# An antibody Fv against a PH domain-containing protein, one substitution at a time

The target is a PH domain-containing protein: MENNLIYSDKLVDVDDKGIRLKKYYFPLGQAKFVKFQDIFKMEKRQATLTTGKWRIWGSGNLMTWFPLDWLRPKRDIIFFIQMATQSTRIGFTVENTKAFIEAVESKDIRIENS

The starting binder is an antibody Fv: VH: QVQLQESGPGLVKPSETLSLTCTVSGFSLTSYFLHWVRQAPGKGLEWLGVILSGGITYYNTPFTSRLTISVDTSKNQFSLKLSSVTAADTAVYYCARSRISYFDHWGQGTLVTVSS VL: EIVLTQSPDFQSVTPKEKVTITCRASQSYGDYLHWYQQKPDQSPKLLIKHASTLLSGIPSRFSGSGSGTDFTLTINSLEAEDAATYYCQQRSGNLFTFGQGTKLEIK

Modelled complex:
Amino acid sequence: MENNLIYSDKLVDVDDKGIRLKKYYFPLGQAKFVKFQDIFKMEKRQATLTTGKWRIWGSGNLMTWFPLDWLRPKRDIIFFIQMATQSTRIGFTVENTKAFIEAVESKDIRIENS
Amino acid sequence: QVQLQESGPGLVKPSETLSLTCTVSGFSLTSYFLHWVRQAPGKGLEWLGVILSGGITYYNTPFTSRLTISVDTSKNQFSLKLSSVTAADTAVYYCARSRISYFDHWGQGTLVTVSS
Amino acid sequence: EIVLTQSPDFQSVTPKEKVTITCRASQSYGDYLHWYQQKPDQSPKLLIKHASTLLSGIPSRFSGSGSGTDFTLTINSLEAEDAATYYCQQRSGNLFTFGQGTKLEIK
């Protein structure tokens, strides 16, 4: 059976097994699939200079990597994934914050406010 | 069938290192977070620390200088080392697993006594 | 750091009666509150995850509720086998914390 998408936009997909970050790897923009079992913590924060509002792609301090989003400066919320498998955190944005949260939390993942 | 089993010496002298091993079966060590929790006689549960599948560790604040948790995936084992023990470290030690926030399976526990 | 405070510390209860145990968190951390049962000389056993989700195989007389900082575990008709110590537990950031425990005995 093919995976059933629970949420999809231009930046991410969510299915039963995890989150696909579509334009992740520099420079070709290959996707990265993050399994739910590899997520140690997930949180959301207001988009500000310090949380990464102007980080279009990549990392400024090598601690957080951002997939490509040309419109990130116009978004209100940045999501962060702390992985169990690596020390580098993933910061990313989505097109529909409410629907994305509902999809992820339906899979027993709690997104913390910070 | 998911199982976790603690093993190690039941008696440790003060100032020495307490060393325990948890042997697991029925699941992959790399798919879960692996924890140590202890319980002093007649007292409550005390979380000690966790090791993640990538080798990252987090320790409870009082133990950051004395505690080491490590994993050996080839043996299906993860281990606890607690240095410079005192009588206050006498407890039943449990290994446990989790995914995000809760412990769904626990070992049987092993009593470790710190005594001269 | 979160501190979880349970109430009461100890309770002696008549069979078939309703028992309520509370857990208060020092800060709000969502519904990441879980309940465990520990019988004498046994490992803890997960009863309820995420404040209110009952695990498979746990009797329906157990229920959980609450959000934010105040959570309760309820046993609607206590049975003799429910004599045990009950712990709440929460994850905050990278740290995991247990409440001090509530011991239930049968009168």

Binder residues carry the prefix H: for the heavy chain or L: for the light chain, and target residues carry none. Numbering runs sequentially along each chain, without an antibody numbering scheme.

The site combines hydrophobic and charged surfaces. F40, on a target strand, is surrounded by residues from both binder chains. CDR-H2 meets the loop carrying A84 and Q86, while CDR-H3 and the light chain face the loop carrying D108, I109, R110 and E112. All structures and binding changes described here are computed, not measured.

## Trial 1: L:G93Y

L:G93, in CDR-L3, only grazes K41 and E112. Assessed with tyrosine here, the binder is predicted to underperform the starting design. The variant has no reliable pose, so its contacts are unknown, but a bulky ring may not fit where there was no side chain. Glycine stays.

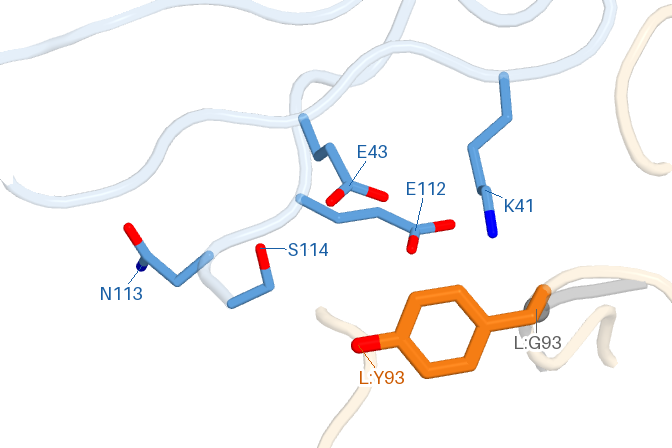
L:G93Y laid onto the earlier design's pose near K41 and E112, with the old side chain in gray, the new one in orange and target residues in blue. In every panel, a dashed line is a polar contact in that particular model; the text goes by what most predictions agree on, which may be fewer bonds.

## Trial 2: H:L52I

H:L52, in CDR-H2, rests against F40 and A84. When isoleucine replaces it, predicted binding weakens. The new side chain cannot be placed with confidence. The two residues match in size and are both hydrophobic, so shape is the likely issue: isoleucine branches closer to the backbone. Leucine stays.

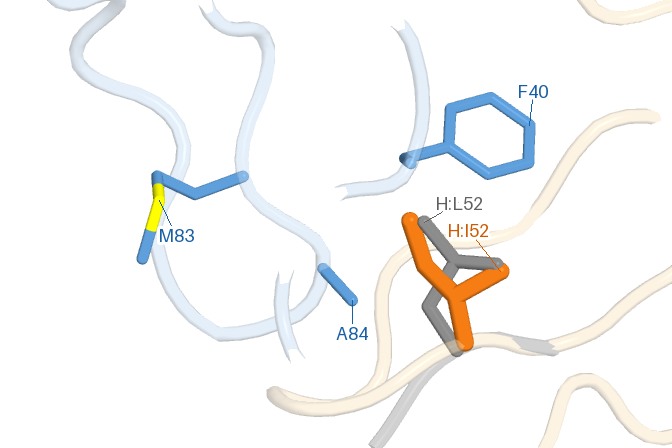
H:L52I laid onto the earlier design's pose, beside F40, M83 and A84.

## Trial 3: H:I56T

H:I56, also in CDR-H2, lies against Q86. If threonine goes in, the starting design is expected to remain the better binder. No dependable pose emerges. Threonine keeps the branching but is shorter and more polar, so it may offer Q86 too little nonpolar surface. Isoleucine is retained.

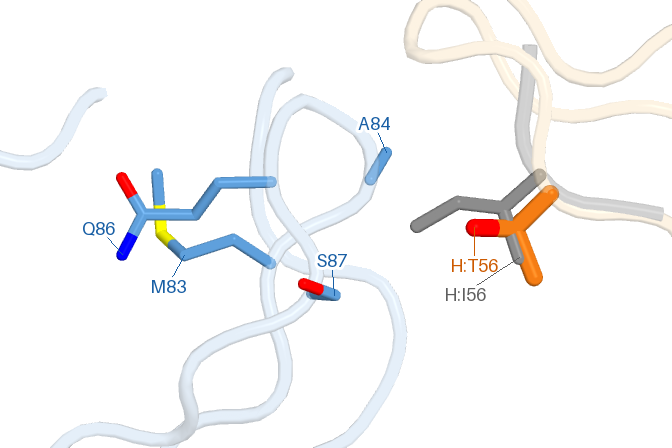
H:I56T with M83, A84, Q86 and S87.

## Trial 4: L:Y32W

L:Y32, in CDR-L1, leans on R110 and hydrogen-bonds to its backbone. With tryptophan here, the modelled binder outperforms the starting design.

The hydrogen bond is gone, but the larger ring spans D108, I109 and R110, and nearby L:Y29 also settles against R110. Broader coverage of this loop seems to outweigh the lost bond. L:Y32W is carried forward.

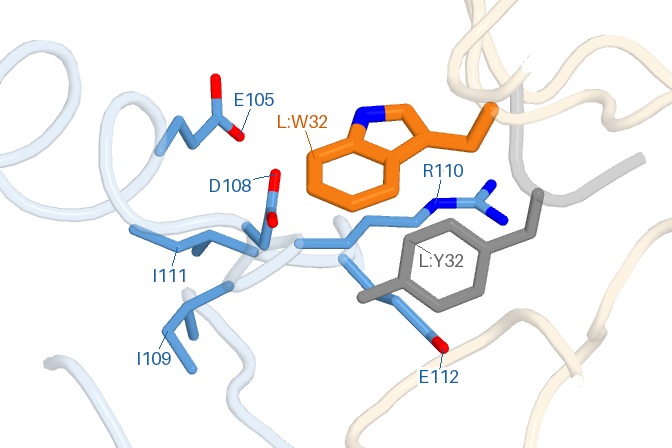
L:Y32W with E105 and the stretch from D108 to E112.

## Trial 5: L:Y29I

L:Y29, in CDR-L1, now sits against R110. When it becomes isoleucine, binding is predicted to strengthen.

L:I29 hardly reaches R110, but the backbone of L:G93 gains a hydrogen bond to E112. The benefit may therefore be indirect, with a smaller side chain letting the light-chain loops sit more comfortably. L:Y29I joins L:Y32W in the best design so far.

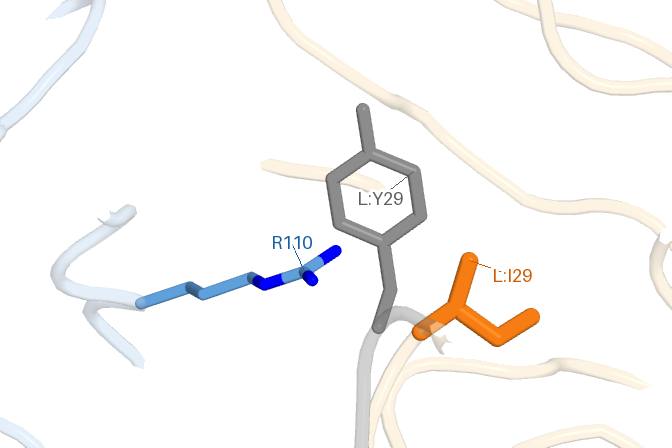
L:Y29I beside R110.

## Trial 6: L:R91V

L:R91, in CDR-L3, lies along F40 and hydrogen-bonds to that residue's backbone, while its own backbone bonds to R110. If valine takes its place, the best design so far is expected to be the better binder by a wide margin.

The variant's pose is uncertain, but valine probably lacks the reach to cover F40, and its side chain cannot donate a hydrogen bond. Arginine stays.

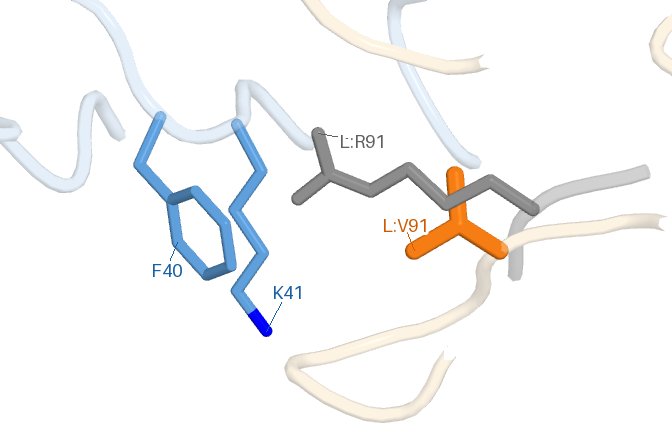
L:R91V with F40 and K41.

## Trial 7: L:R91W

The same arginine, with its contacts to F40 and R110, now gives way to tryptophan. On assessment, predicted binding falls far below that of the best design so far.

Again there is no trustworthy pose. Bulk alone does not appear to replace arginine, perhaps because a rigid ring cannot follow the path of a flexible chain with a charged tip. The substitution is dropped.

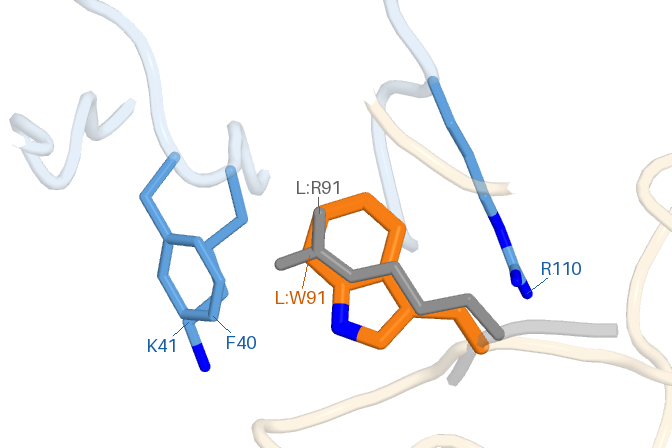
L:R91W with F40, K41 and R110.

## Trial 8: L:N94D

L:N94, in CDR-L3, touches F40 and hydrogen-bonds to K41. When aspartate is introduced, predicted binding stays about the same.

L:D94 forms a salt bridge with K41 but gives up the F40 contact, and these changes may cancel. A charged group also pays a price for shedding water, so a new salt bridge need not be a net gain. Asparagine stays.

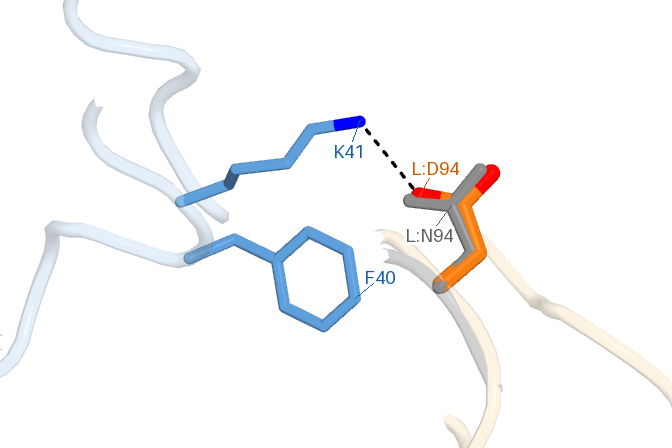
L:N94D beside F40 and K41.

## Trial 9: H:I56L

H:I56 still rests on Q86. If it becomes leucine, the variant is expected to roughly match the best design so far. Leucine contacts S87 instead, apparently exchanging one small patch of the loop for a comparable one. Isoleucine is kept.

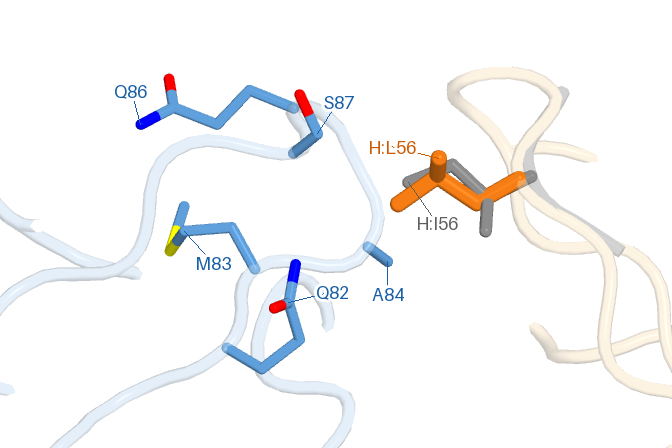
H:I56L with Q82, M83, A84, Q86 and S87.

## Trial 10: H:I100Y

H:I100, in CDR-H3, makes a hydrophobic contact with I109. Assessed with tyrosine here, the binder is predicted to far outperform the best design so far.

H:Y100 fits against I39, F40, K41, I109 and R110, and hydrogen-bonds to the backbones of M42 and R110. Elsewhere, H:S31 gains a hydrogen bond to Q37, while the L:R91 backbone loses its bond to R110. The likely advantage is that a ring tipped with a hydroxyl can bridge strand and loop, covering nonpolar surface while satisfying polar backbone groups. H:I100Y is carried forward.

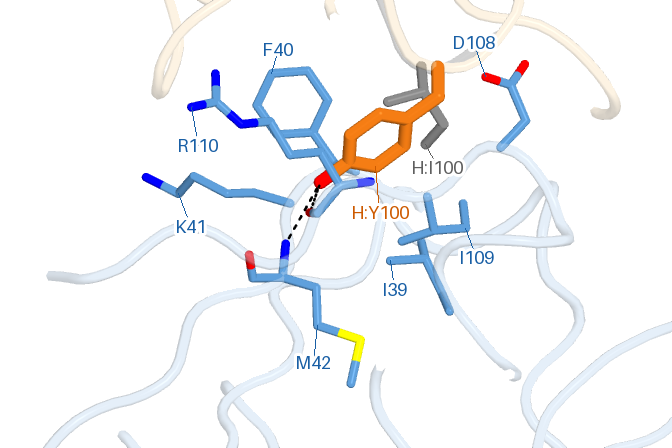
H:I100Y with I39 to M42 and D108 to R110.

## Trial 11: L:S92R

L:S92, in CDR-L3, makes only glancing contact with R110 and E112. When arginine replaces it, computed binding is essentially unchanged.

L:R92 lies against E112. H:Y58 gains a hydrogen bond to Q82, H:R99 a contact with Q37, and L:D31 a salt bridge with R110. However, L:W32 loses touch with D108 and I109, and L:H50 loses its hydrogen bond to D108. Gains and losses seem to balance across the interface. Serine stays.

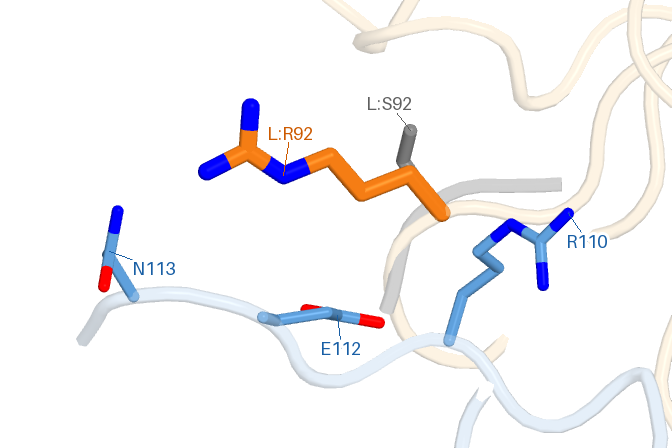
L:S92R with R110, E112 and N113.

## Trial 12: H:Y100A

H:Y100 links the strand from I39 to M42 with I109 and R110. If it is cut back to alanine, the best design so far is predicted to remain the better binder.

Alanine merely brushes D108. The bond from H:S31 to Q37 disappears too, although H:F33 picks up a contact with A84. This supports the inference that the tyrosine side chain anchors this region, and it is retained.

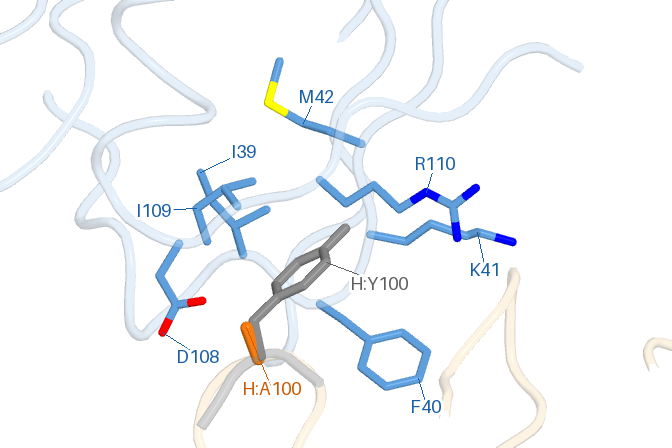
H:Y100A with I39 to M42 and D108 to R110.

## Trial 13: H:I56L

H:I56, still against Q86, is again changed to leucine, now with H:Y100 present. The modelled binder performs much like the best design so far.

This time leucine only skims Q82, M83, A84 and Q86. Taken with the threonine result, this suggests that nonpolar bulk matters more here than any particular contact. Isoleucine stays.

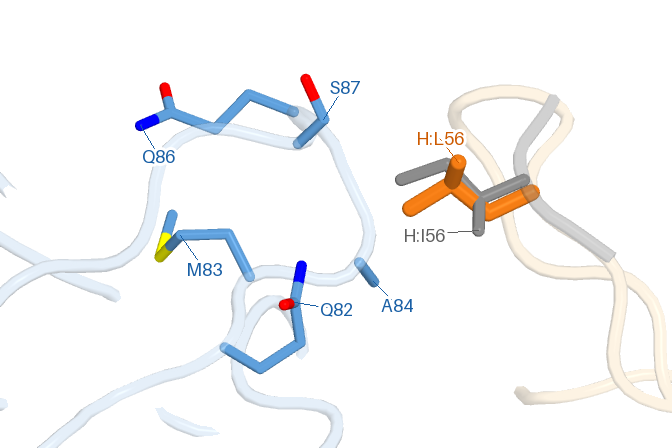
H:I56L beside Q82, M83, A84, Q86 and S87.

## Trial 14: H:L52Y

H:L52 contacts both F40 and A84. When tyrosine is introduced, binding is expected to weaken sharply.

H:Y52 keeps A84 but loses F40. The backbone hydrogen bond between H:G54 and A84 also goes, as do the contacts of H:I56 with Q86 and H:S31 with Q37. The larger ring probably pushes CDR-H2 out of place. Since isoleucine also fares worse, this space seems to suit both the size and the shape of leucine, which stays.

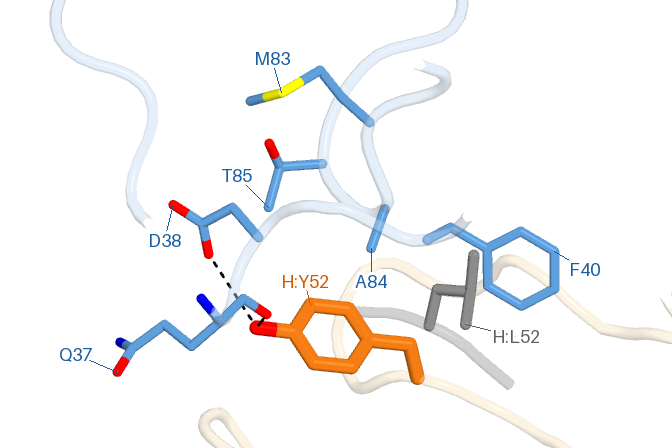
H:L52Y with Q37, F40, A84 and their neighbours.

## Trial 15: H:S31N

H:S31, in CDR-H1, hydrogen-bonds to Q37. If asparagine goes in, the variant is predicted to be about level with the best design so far. H:N31 keeps a hydrogen bond and also rests against Q37, but the extra contact appears to add little. Serine is kept.

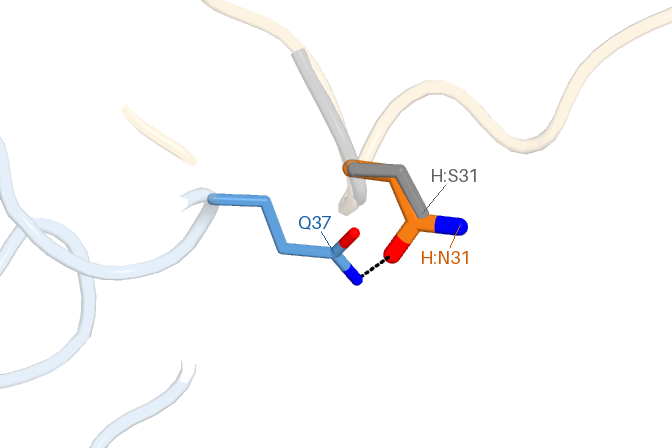
H:S31N beside Q37.

## Trial 16: L:R91Y

L:R91 still lies along F40 and bonds to its backbone. Assessed with tyrosine here, the binder falls far short of the best design so far in predicted binding.

L:Y91 makes the same kinds of contact with F40, H:Y58 gains a hydrogen bond to Q82, and L:K49 gains a salt bridge with D108. Yet H:Y100 loses I39 and K41, and H:S31 loses Q37. The contacts of L:Y91 itself do not explain the drop. Its ring may disturb H:Y100, or the positive charge, missing from every replacement tried, may matter. Arginine stays.

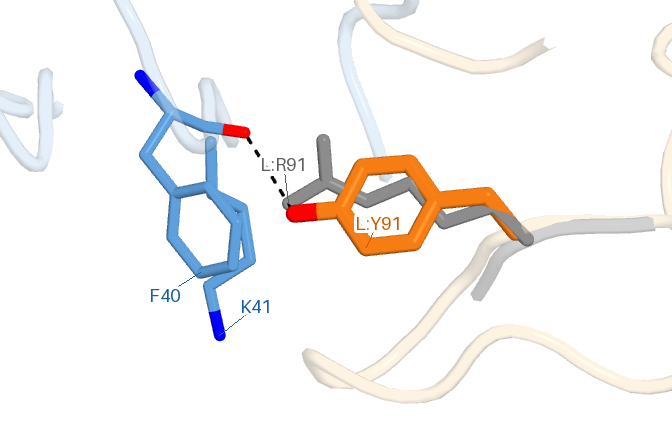
L:R91Y with F40 and K41.

## The final design and what the target wants

The best design overall carries L:Y32W, L:Y29I and H:I100Y: VH: QVQLQESGPGLVKPSETLSLTCTVSGFSLTSYFLHWVRQAPGKGLEWLGVILSGGITYYNTPFTSRLTISVDTSKNQFSLKLSSVTAADTAVYYCARSRYSYFDHWGQGTLVTVSS VL: EIVLTQSPDFQSVTPKEKVTITCRASQSIGDWLHWYQQKPDQSPKLLIKHASTLLSGIPSRFSGSGSGTDFTLTINSLEAEDAATYYCQQRSGNLFTFGQGTKLEIK

It is predicted to bind far better than the starting design, and its interface is modelled with moderate confidence.

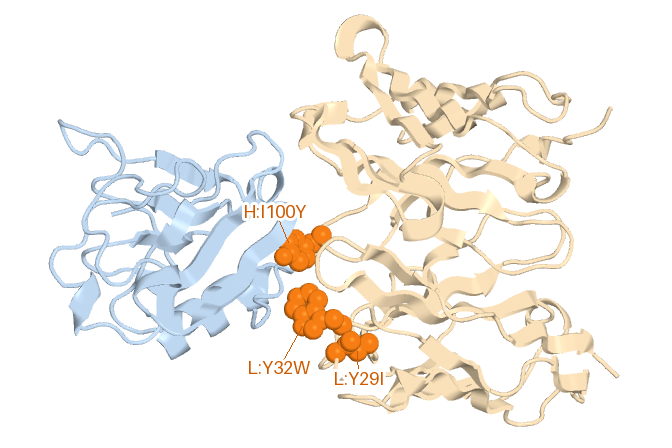
The whole final complex, with the target in pale blue, the binder in pale orange and the side chains of L:I29, L:W32 and H:Y100 as orange spheres.

The predictions favor a binder that surrounds F40 while covering the loop from D108 to R110. Tyrosine at H:100 joins these surfaces through ring contacts and hydrogen bonds to the target backbone. Tryptophan at L:32 covers the loop broadly, and alongside it isoleucine is preferred to tyrosine at L:29. At F40, the predictions favor arginine at L:91 and leucine at H:52, with H:F33, H:V50, H:Y58 and L:N94 completing the enclosure.

There is more latitude elsewhere: isoleucine or leucine at H:56, serine or asparagine at H:31, asparagine or aspartate at L:94, and serine or arginine at L:92 give similar predicted binding. The changes to avoid are valine or an aromatic ring at L:91, isoleucine or tyrosine at H:52, threonine at H:56, alanine at H:100, and tyrosine in place of L:G93. Throughout, a new contact has to be weighed against what the rest of the interface gives up to make room for it.